# Editing a minibinder against holo-[acyl-carrier-protein] synthase

The starting design was a 64-residue minibinder set against a mixed helix, strand and loop surface of holo-[acyl-carrier-protein] synthase from Dehalococcoides mccartyi. Every structure and every statement about binding here comes from computational prediction, not measurement.

Target sequence: MLYTGTDIIEIRRIKAAQARWGKRFLNRIFTPAELSLCKDRLPSLAARFAAKEAVIKALSLPKNQSYSEIETLNLPDGQPSVNLYGQALAKAITLGIKQISVSLSHCREYAIAMVVAQD

Starting binder sequence: SRKFSKEEYAKADKEAERQRAESREIARANGLSEKEIDGYEFKKMYYTDRDGNPAVAGAQLLKQ

Predicted complex (target, then binder):
């Protein structure tokens, strides 16, 4: 069975949230590894925010799901890869998920993520 | 491009084991059996944190 999720986000919303809440916003949403990978690049951060939302949709996680339990890093070849922790990981095991694939893209104003999970 | 010592990697690996143990405990609390949990691989992904120290990101979702 395939489980799918997609999310699109305005990059300026990430910029606005960072401006309003500072590092507290970043540290609540993104893992240290994601922040190290993305640094200050807003399109990269926005795409990984979209990836968290896409995973939540694909696995039917609750709306109050901790975003730091869903992490998108890069494999050595540059391909994005999803790591799961805590409740997100537990749900994936319950569903019998064997693999999660993610694709990220952005333009000037928007970032998008697409997730496919397979049992 | 700084290479990390064996001791620095060992410290990062201890944190990785803590993360793995925590995730396994949460899975148990959700009613998953040891067999179900042991069917999944914990894959380490090393990175350099903001302070220049080695760190590790947690479990890959990869069923055995």
């Amino acid at each position: 069975m395939l489980y799918t999720g997609t999310d699109i986000i305005e990059i300026r919303r990430i910029k606005a949230a960072q401006a309003r809440w500072g590092k507290r916003f970043l540290n609540r949403i993104f893992t240290p590894a994601e922040l190290s990978l993305c640094k200050d690049r807003l399109p990269s951060l926005a795409a990984r925010f979209a990836a968290k939302e896409a995973v939540i949709k694909a696995l039917s996680l609750p709306k109050n799901q901790s975003y730091s339990e869903i992490e998108t890093l890069n494999l050595p070849d540059g391909q994005p890869s999803v790591n799961l922790y805590g409740q997100a990981l537990a749900k994936a095991i319950t569903l019998g998920i064997k693999q999660i694939s993610v694709s990220l893209s952005h333009c000037r104003e928007y970032a998008i993520a697409m997730v496919v999970a397979q049992d | 491009s700084r290479k990390f010592s064996k001791e620095e990697y060992a410290k990062a690996d201890k944190e990785a084991e803590r993360q793995r143990a925590e995730s396994r405990e949460i899975a148990r609390a959700n009613g998953l059996s040891e067999k179900e949990i042991d069917g999944y691989e914990f894959k380490k992904m090393y990175y350099t944190d903001r302070d220049g120290n080695p760190a590790v990101a947690g479990a890959q979702l990869l069923k055995q």

On the binder's first helix, I26 rested against target G86 and Q87, and N30 hydrogen-bonded to Q87. Binder loop residues L32 and Y40 covered the region around target I93, while L61 and K63 met target I97, K98 and I100. On the binder's strands, M45 touched target L73, Y47 lay across target P32, A33 and S36, and the backbones of T48 and G58 bonded to target S36 and Y85, respectively.

Each mutant was compared with the best design so far, called the parent. All edits were to the binder.

## Mutant 1

S23D and I26V, both in the first helix, gave much higher predicted affinity. Serine had only grazed the target, whereas aspartate settled against target Y85 and L89 and hydrogen-bonded to the G86 backbone. The smaller valine preserved the contacts with target G86 and Q87. The new bond was a plausible source of the gain, though neither edit was tested alone. This mutant became the parent.

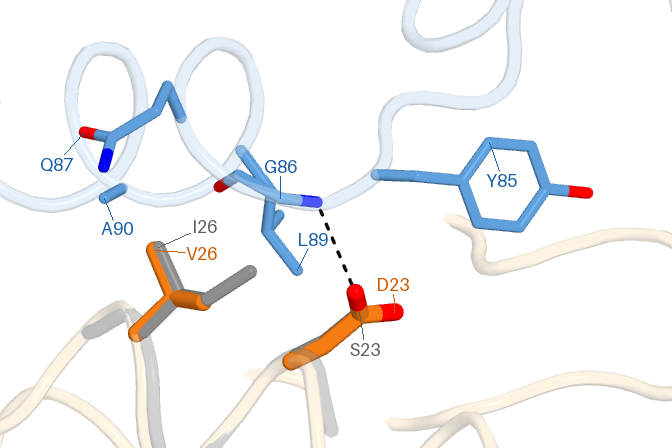
S23D and I26V beside target Y85, G86, Q87 and L89, with old side chains gray, new ones orange and target residues blue. In every panel, a dashed line is a polar contact in that particular model; the discussion ignores those that don't recur across predictions.

## Mutant 2

With N30Q and M45E, the design ranked far worse. The longer glutamine still touched target A90 but lacked the hydrogen bond to Q87. On the first strand, glutamate gave up methionine's hydrophobic contact with target L73. Either loss might have mattered, and the parent was retained.

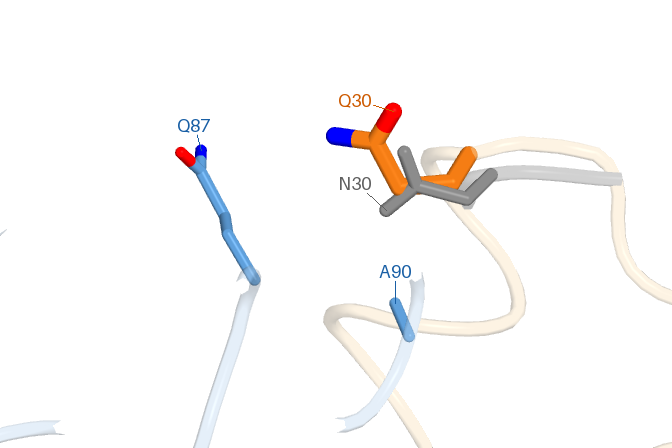
N30Q near target Q87 and A90.

## Mutant 3

V26H and T48L were predicted to impair binding severely. Histidine kept contact with target G86 but lost Q87, suggesting that a polar ring fitted less well than valine. A backbone hydrogen bond from L48 to target S36 did not compensate.

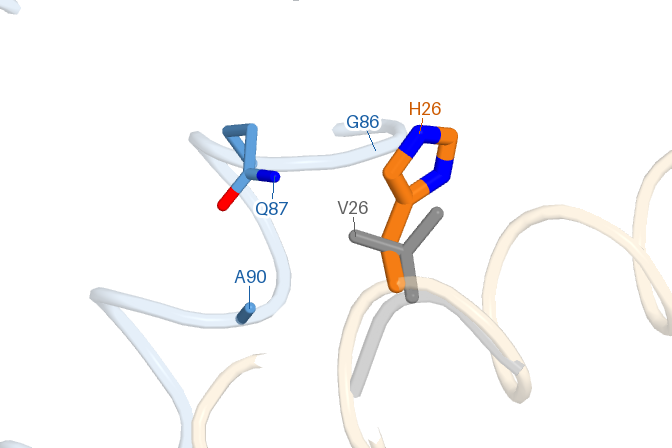
V26H near target G86, Q87 and A90.

## Mutant 4

Y47L and R50T lowered predicted affinity. Tyrosine had spanned target P32, A33 and S36; leucine left that patch for L73. Threonine removed an unfavorable approach between binder R50 and the similarly charged target K23, but made no lasting contact itself. Losing the broad aromatic surface probably outweighed that relief.

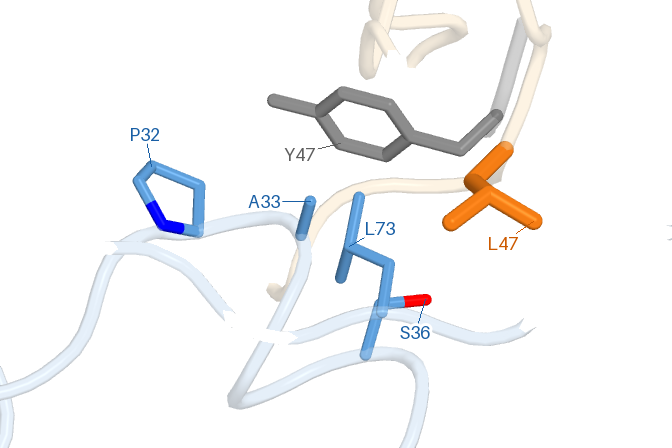
Y47L with target P32, A33, S36 and L73.

## Mutant 5

V26L and A57Q made the design far less likely to bind, by the model, and no reliable pose emerged. In the parent, V26 sat against target G86 and Q87, and A57 lay just within reach of target A33, E71, L73, N83 and Y85. Both replacements were larger, so crowding was a possible cause.

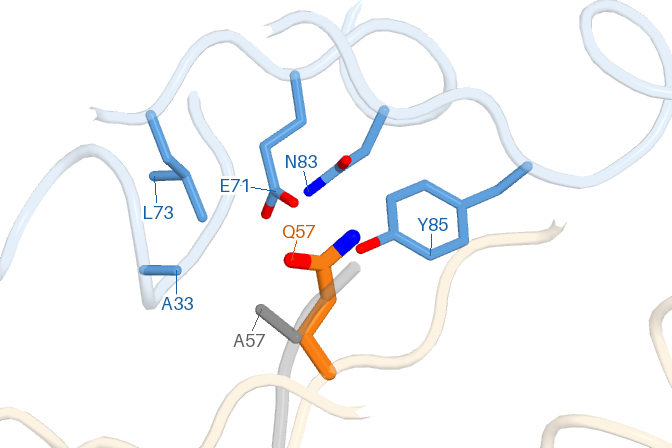
A57Q, overlaid on the parent's pose, among target A33, E71, L73, N83 and Y85.

## Mutant 6

The mutant carrying Y40V and M45F ranked worse. Valine still touched target I93, and phenylalanine reached target L75 as well as L73. The contacts did not explain the decline.

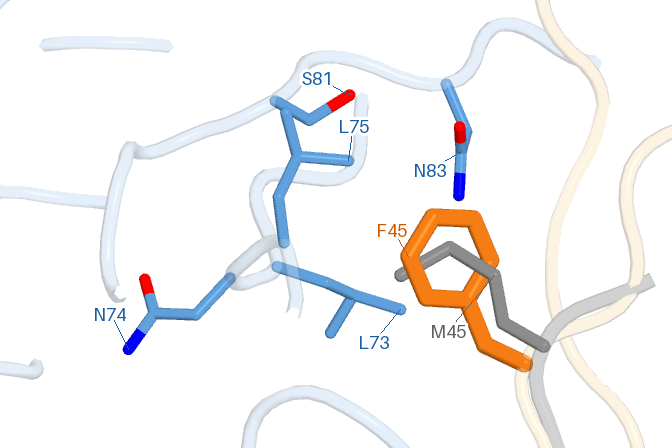
M45F near target L73, N74 and L75.

## Mutant 7

Predicted affinity was much lower with D23H and G58K, and the binder could not be placed with confidence. The edits removed the aspartate that bonded to target G86 and put a long, charged side chain where glycine's backbone had bonded to target Y85. Either could have disrupted the fit along this target loop.

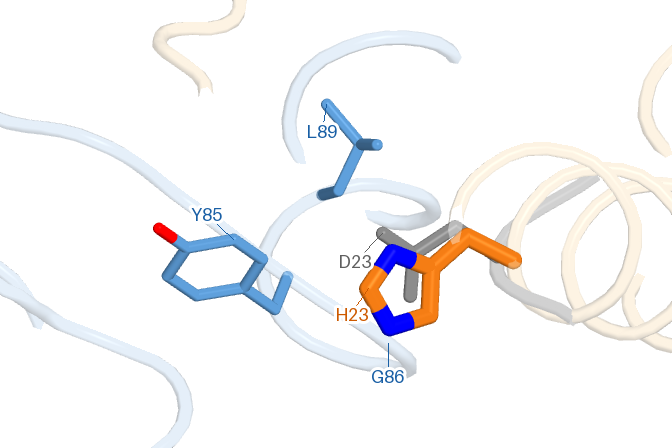
D23H, overlaid on the parent's pose, beside target Y85, G86 and L89.

## Mutant 8

M45E and Q60Y were predicted to improve binding. Glutamate again weakened the contact with target L73, but on the second strand tyrosine reached target L89, where glutamine had only brushed S81 and N83. Binder R50 left the vicinity of target K23 and formed a salt bridge with target D40, while binder G58 lost its bond to target Y85.

Because M45E had also appeared in the unsuccessful mutant 2, the ring against hydrophobic L89 seemed the likelier benefit. Both edits passed into the new parent.

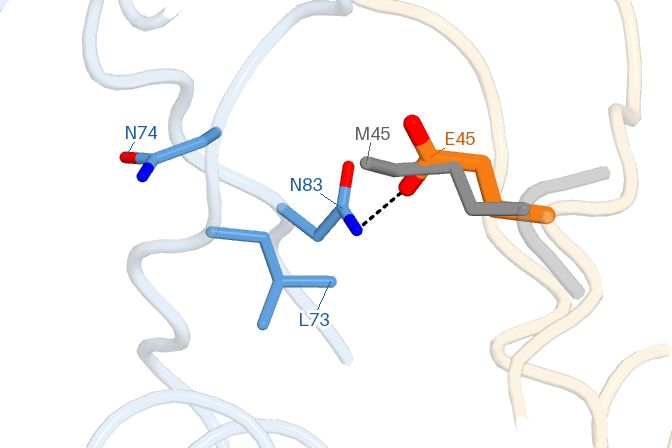
M45E near target L73, N74 and N83.

## Mutant 9

V26A and R50W ranked far below the parent. Alanine touched target G86 but no longer Q87. Tryptophan lay against target L35 and K39 but, being uncharged, could not maintain the salt bridge to target D40. Both losses probably contributed.

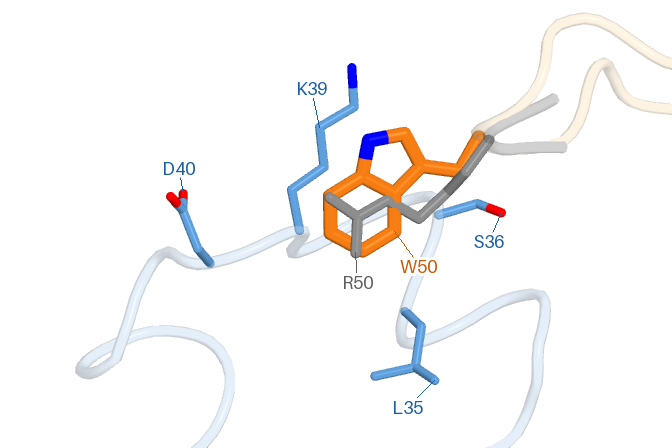
R50W with target L35, S36, K39 and D40.

## Mutant 10

Y40E and A59S sharply reduced predicted affinity and left the pose uncertain. Binder Y40 had covered target I93, I97 and K98 and bonded to the I97 backbone, while A59 had rested on target N83 and Y85. A short, charged glutamate was probably a poor substitute for a ring beside the isoleucines.

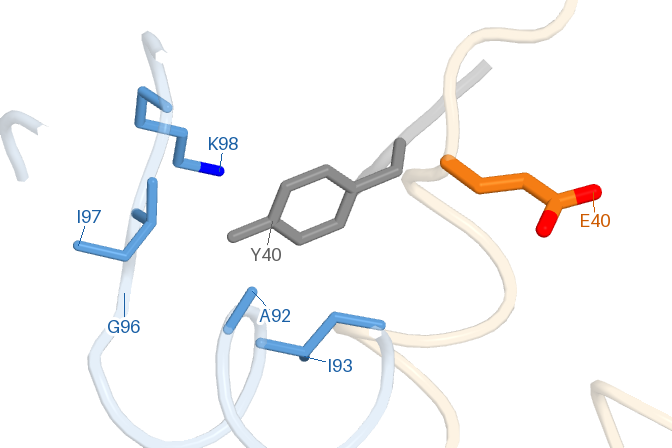
Y40E, overlaid on the parent's pose, near target I93, I97 and K98.

## Mutant 11

Although chemically conservative, Y60F and L62M ranked far worse. Phenylalanine retained the contact with target L89. Methionine, however, moved from target L84 and I100 to K98, and binder K63 lost its backbone bond to K98. Branched leucine may have held the binder's tail in place better.

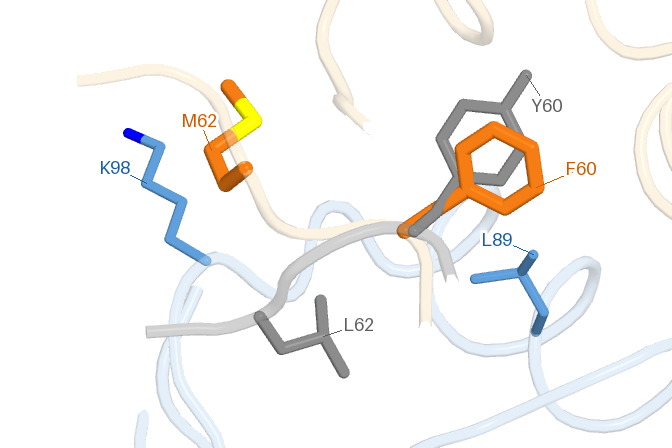
L62M and Y60F near target K98 and L89, with the parent overlaid on the new pose.

## Mutant 12

By the model, V26N and K63T left the design much less likely to bind, with no dependable pose. Asparagine put a polar group in valine's place against target G86 and Q87. Threonine replaced a lysine that had touched target Q99 and paired through its backbone with K98 and I100. The two effects could not be separated.

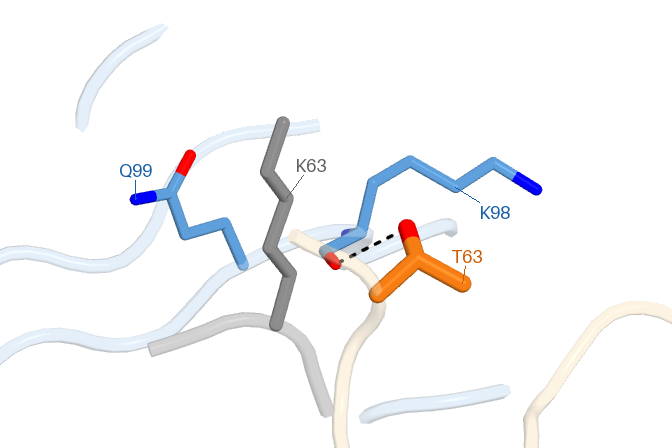
K63T near target K98 and Q99.

## Mutant 13

G58L combined with K63T was predicted to impair binding greatly. Leucine gained backbone bonds to target N83 and Y85, but neighboring binder A59 lost contact with those same residues, and T63 had no stable hold on the target. A local gain apparently came at the expense of the tail's backbone pairing.

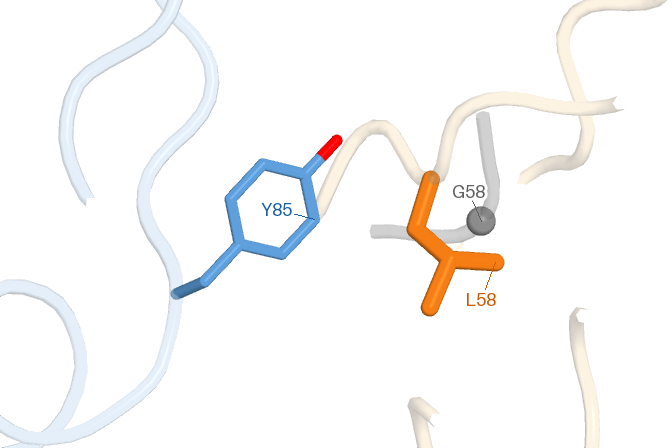
G58L beside target Y85.

## Mutant 14

Predicted affinity was lower for Q19N and K63R. The shorter asparagine no longer reached target Y85. Arginine preserved lysine's charge but only skimmed the target, losing the backbone bonds to K98 and I100. Charge alone seemed insufficient to preserve that arrangement.

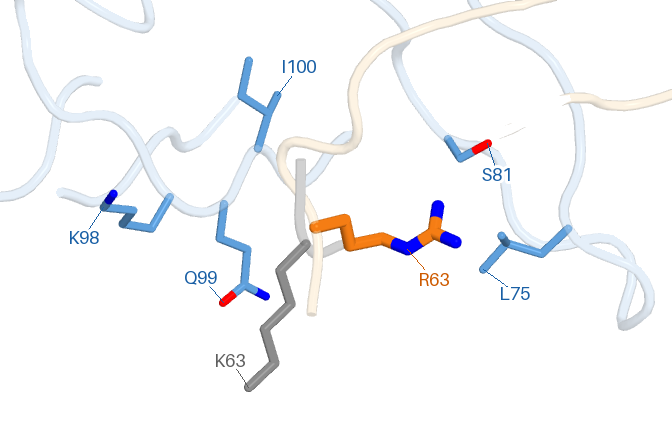
K63R near target K98, Q99 and I100.

## Mutant 15

E36P and Y40L ranked far worse and yielded no trustworthy pose. Binder E36 had scarcely touched target I93, but proline could have distorted the second helix. Leucine, although hydrophobic, lacked both the ring and the hydroxyl that tyrosine had presented near target I97.

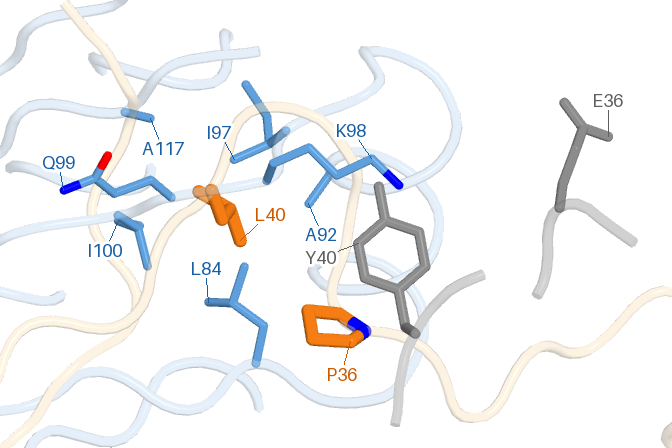
Y40L and E36P, overlaid on the parent's pose, near target A92, I97, K98 and I100.

## Mutant 16

V26N with A59I caused a large drop in predicted affinity, again without a settled pose. Isoleucine may have been too bulky for alanine's place against target N83 and Y85, but V26N had already appeared in a mutant that fared as poorly.

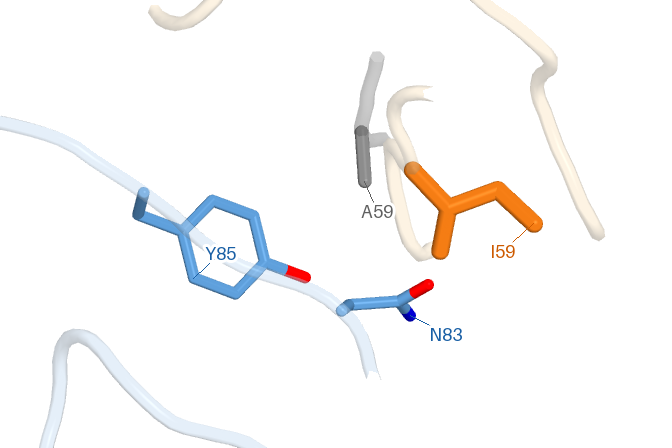
A59I, overlaid on the parent's pose, beside target N83 and Y85.

## Mutant 17

Y47D and A57T made binding far less likely, by the model, and the pose was unresolved. Binder Y47 had covered target P32, A33 and S36 and bonded to the A33 backbone. Aspartate offered little surface for this patch, echoing Y47L, while threonine added bulk near target E71 and L73.

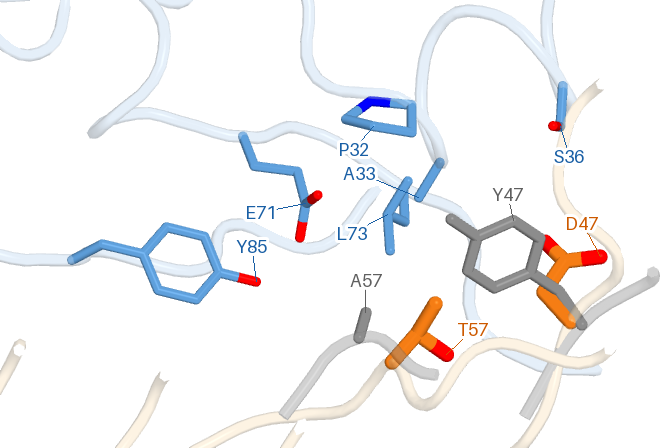
Y47D and A57T, overlaid on the parent's pose, near target P32, A33, S36, E71 and L73.

## Mutant 18

D23A and V26Q were predicted to impair binding heavily, leaving no convincing placement. Alanine could not supply aspartate's hydrogen bond to target G86, and glutamine was longer and more polar than valine. Together they probably loosened the first helix from the target.

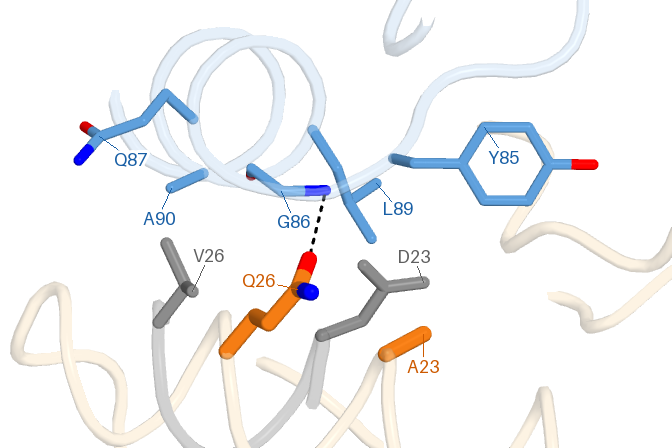
V26Q and D23A, overlaid on the parent's pose, near target Y85, G86, Q87 and L89.

## Mutant 19

N30Q and P54L raised predicted affinity. Glutamine kept the hydrogen bond to target Q87 and the contact with A90, and also lay against Q87. Position 54 had no persistent target contact before or after. In the tail, binder L62 reached target A92 and Q64 gained a backbone bond to target K98.

N30Q had lost the Q87 bond in mutant 2, so its effect appeared to depend on context; P54L may have acted indirectly through the second strand. Both edits were kept.

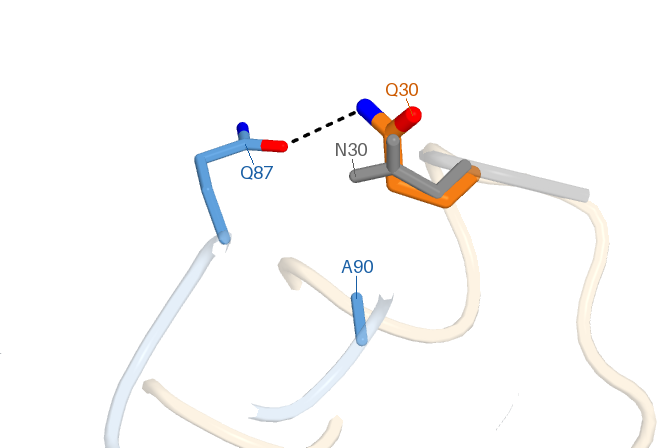
N30Q beside target Q87 and A90.

## The final design and the target's preferences

Mutant 19 was the best overall. Carrying S23D, I26V, N30Q, M45E, P54L and Q60Y, it ranked far better than the start and had a confidently predicted interface.

Final binder sequence: SRKFSKEEYAKADKEAERQRAEDREVARAQGLSEKEIDGYEFKKEYYTDRDGNLAVAGAYLLKQ

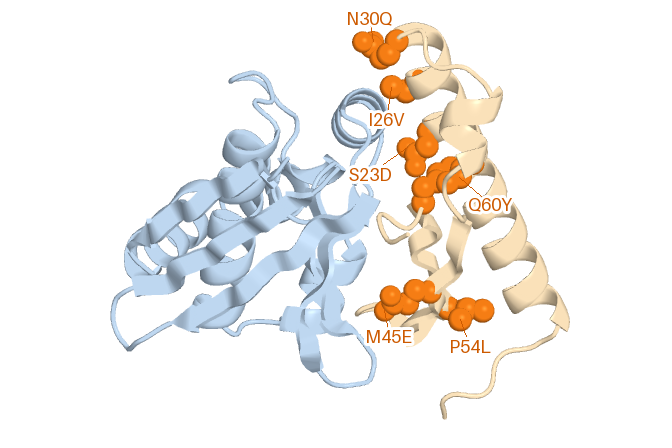
The final complex, with the target pale blue, the binder pale orange and side chains that differ from the start shown as orange spheres.

Although paired edits left individual contributions uncertain, the predictions favored a close fit along target Y85 to A90: aspartate at binder position 23 for the G86 backbone, compact valine at 26, and an amide at 30 able to bond to Q87. They favored hydrophobic cover from binder L32 and Y40 around target I93, Y60 on target L89, and L62 against target L84 and I100, with the tail's backbone paired to target K98 and I100. On the other flank, they favored binder Y47 over target P32 and A33, and R50 opposite target D40.

The changes to avoid, by these predictions, were replacing binder D23 or V26, removing the rings at 40 and 47, enlarging the small residues at 57 to 59, and altering L62 or K63. Extra contacts seemed of little value when they came at the cost of these anchors.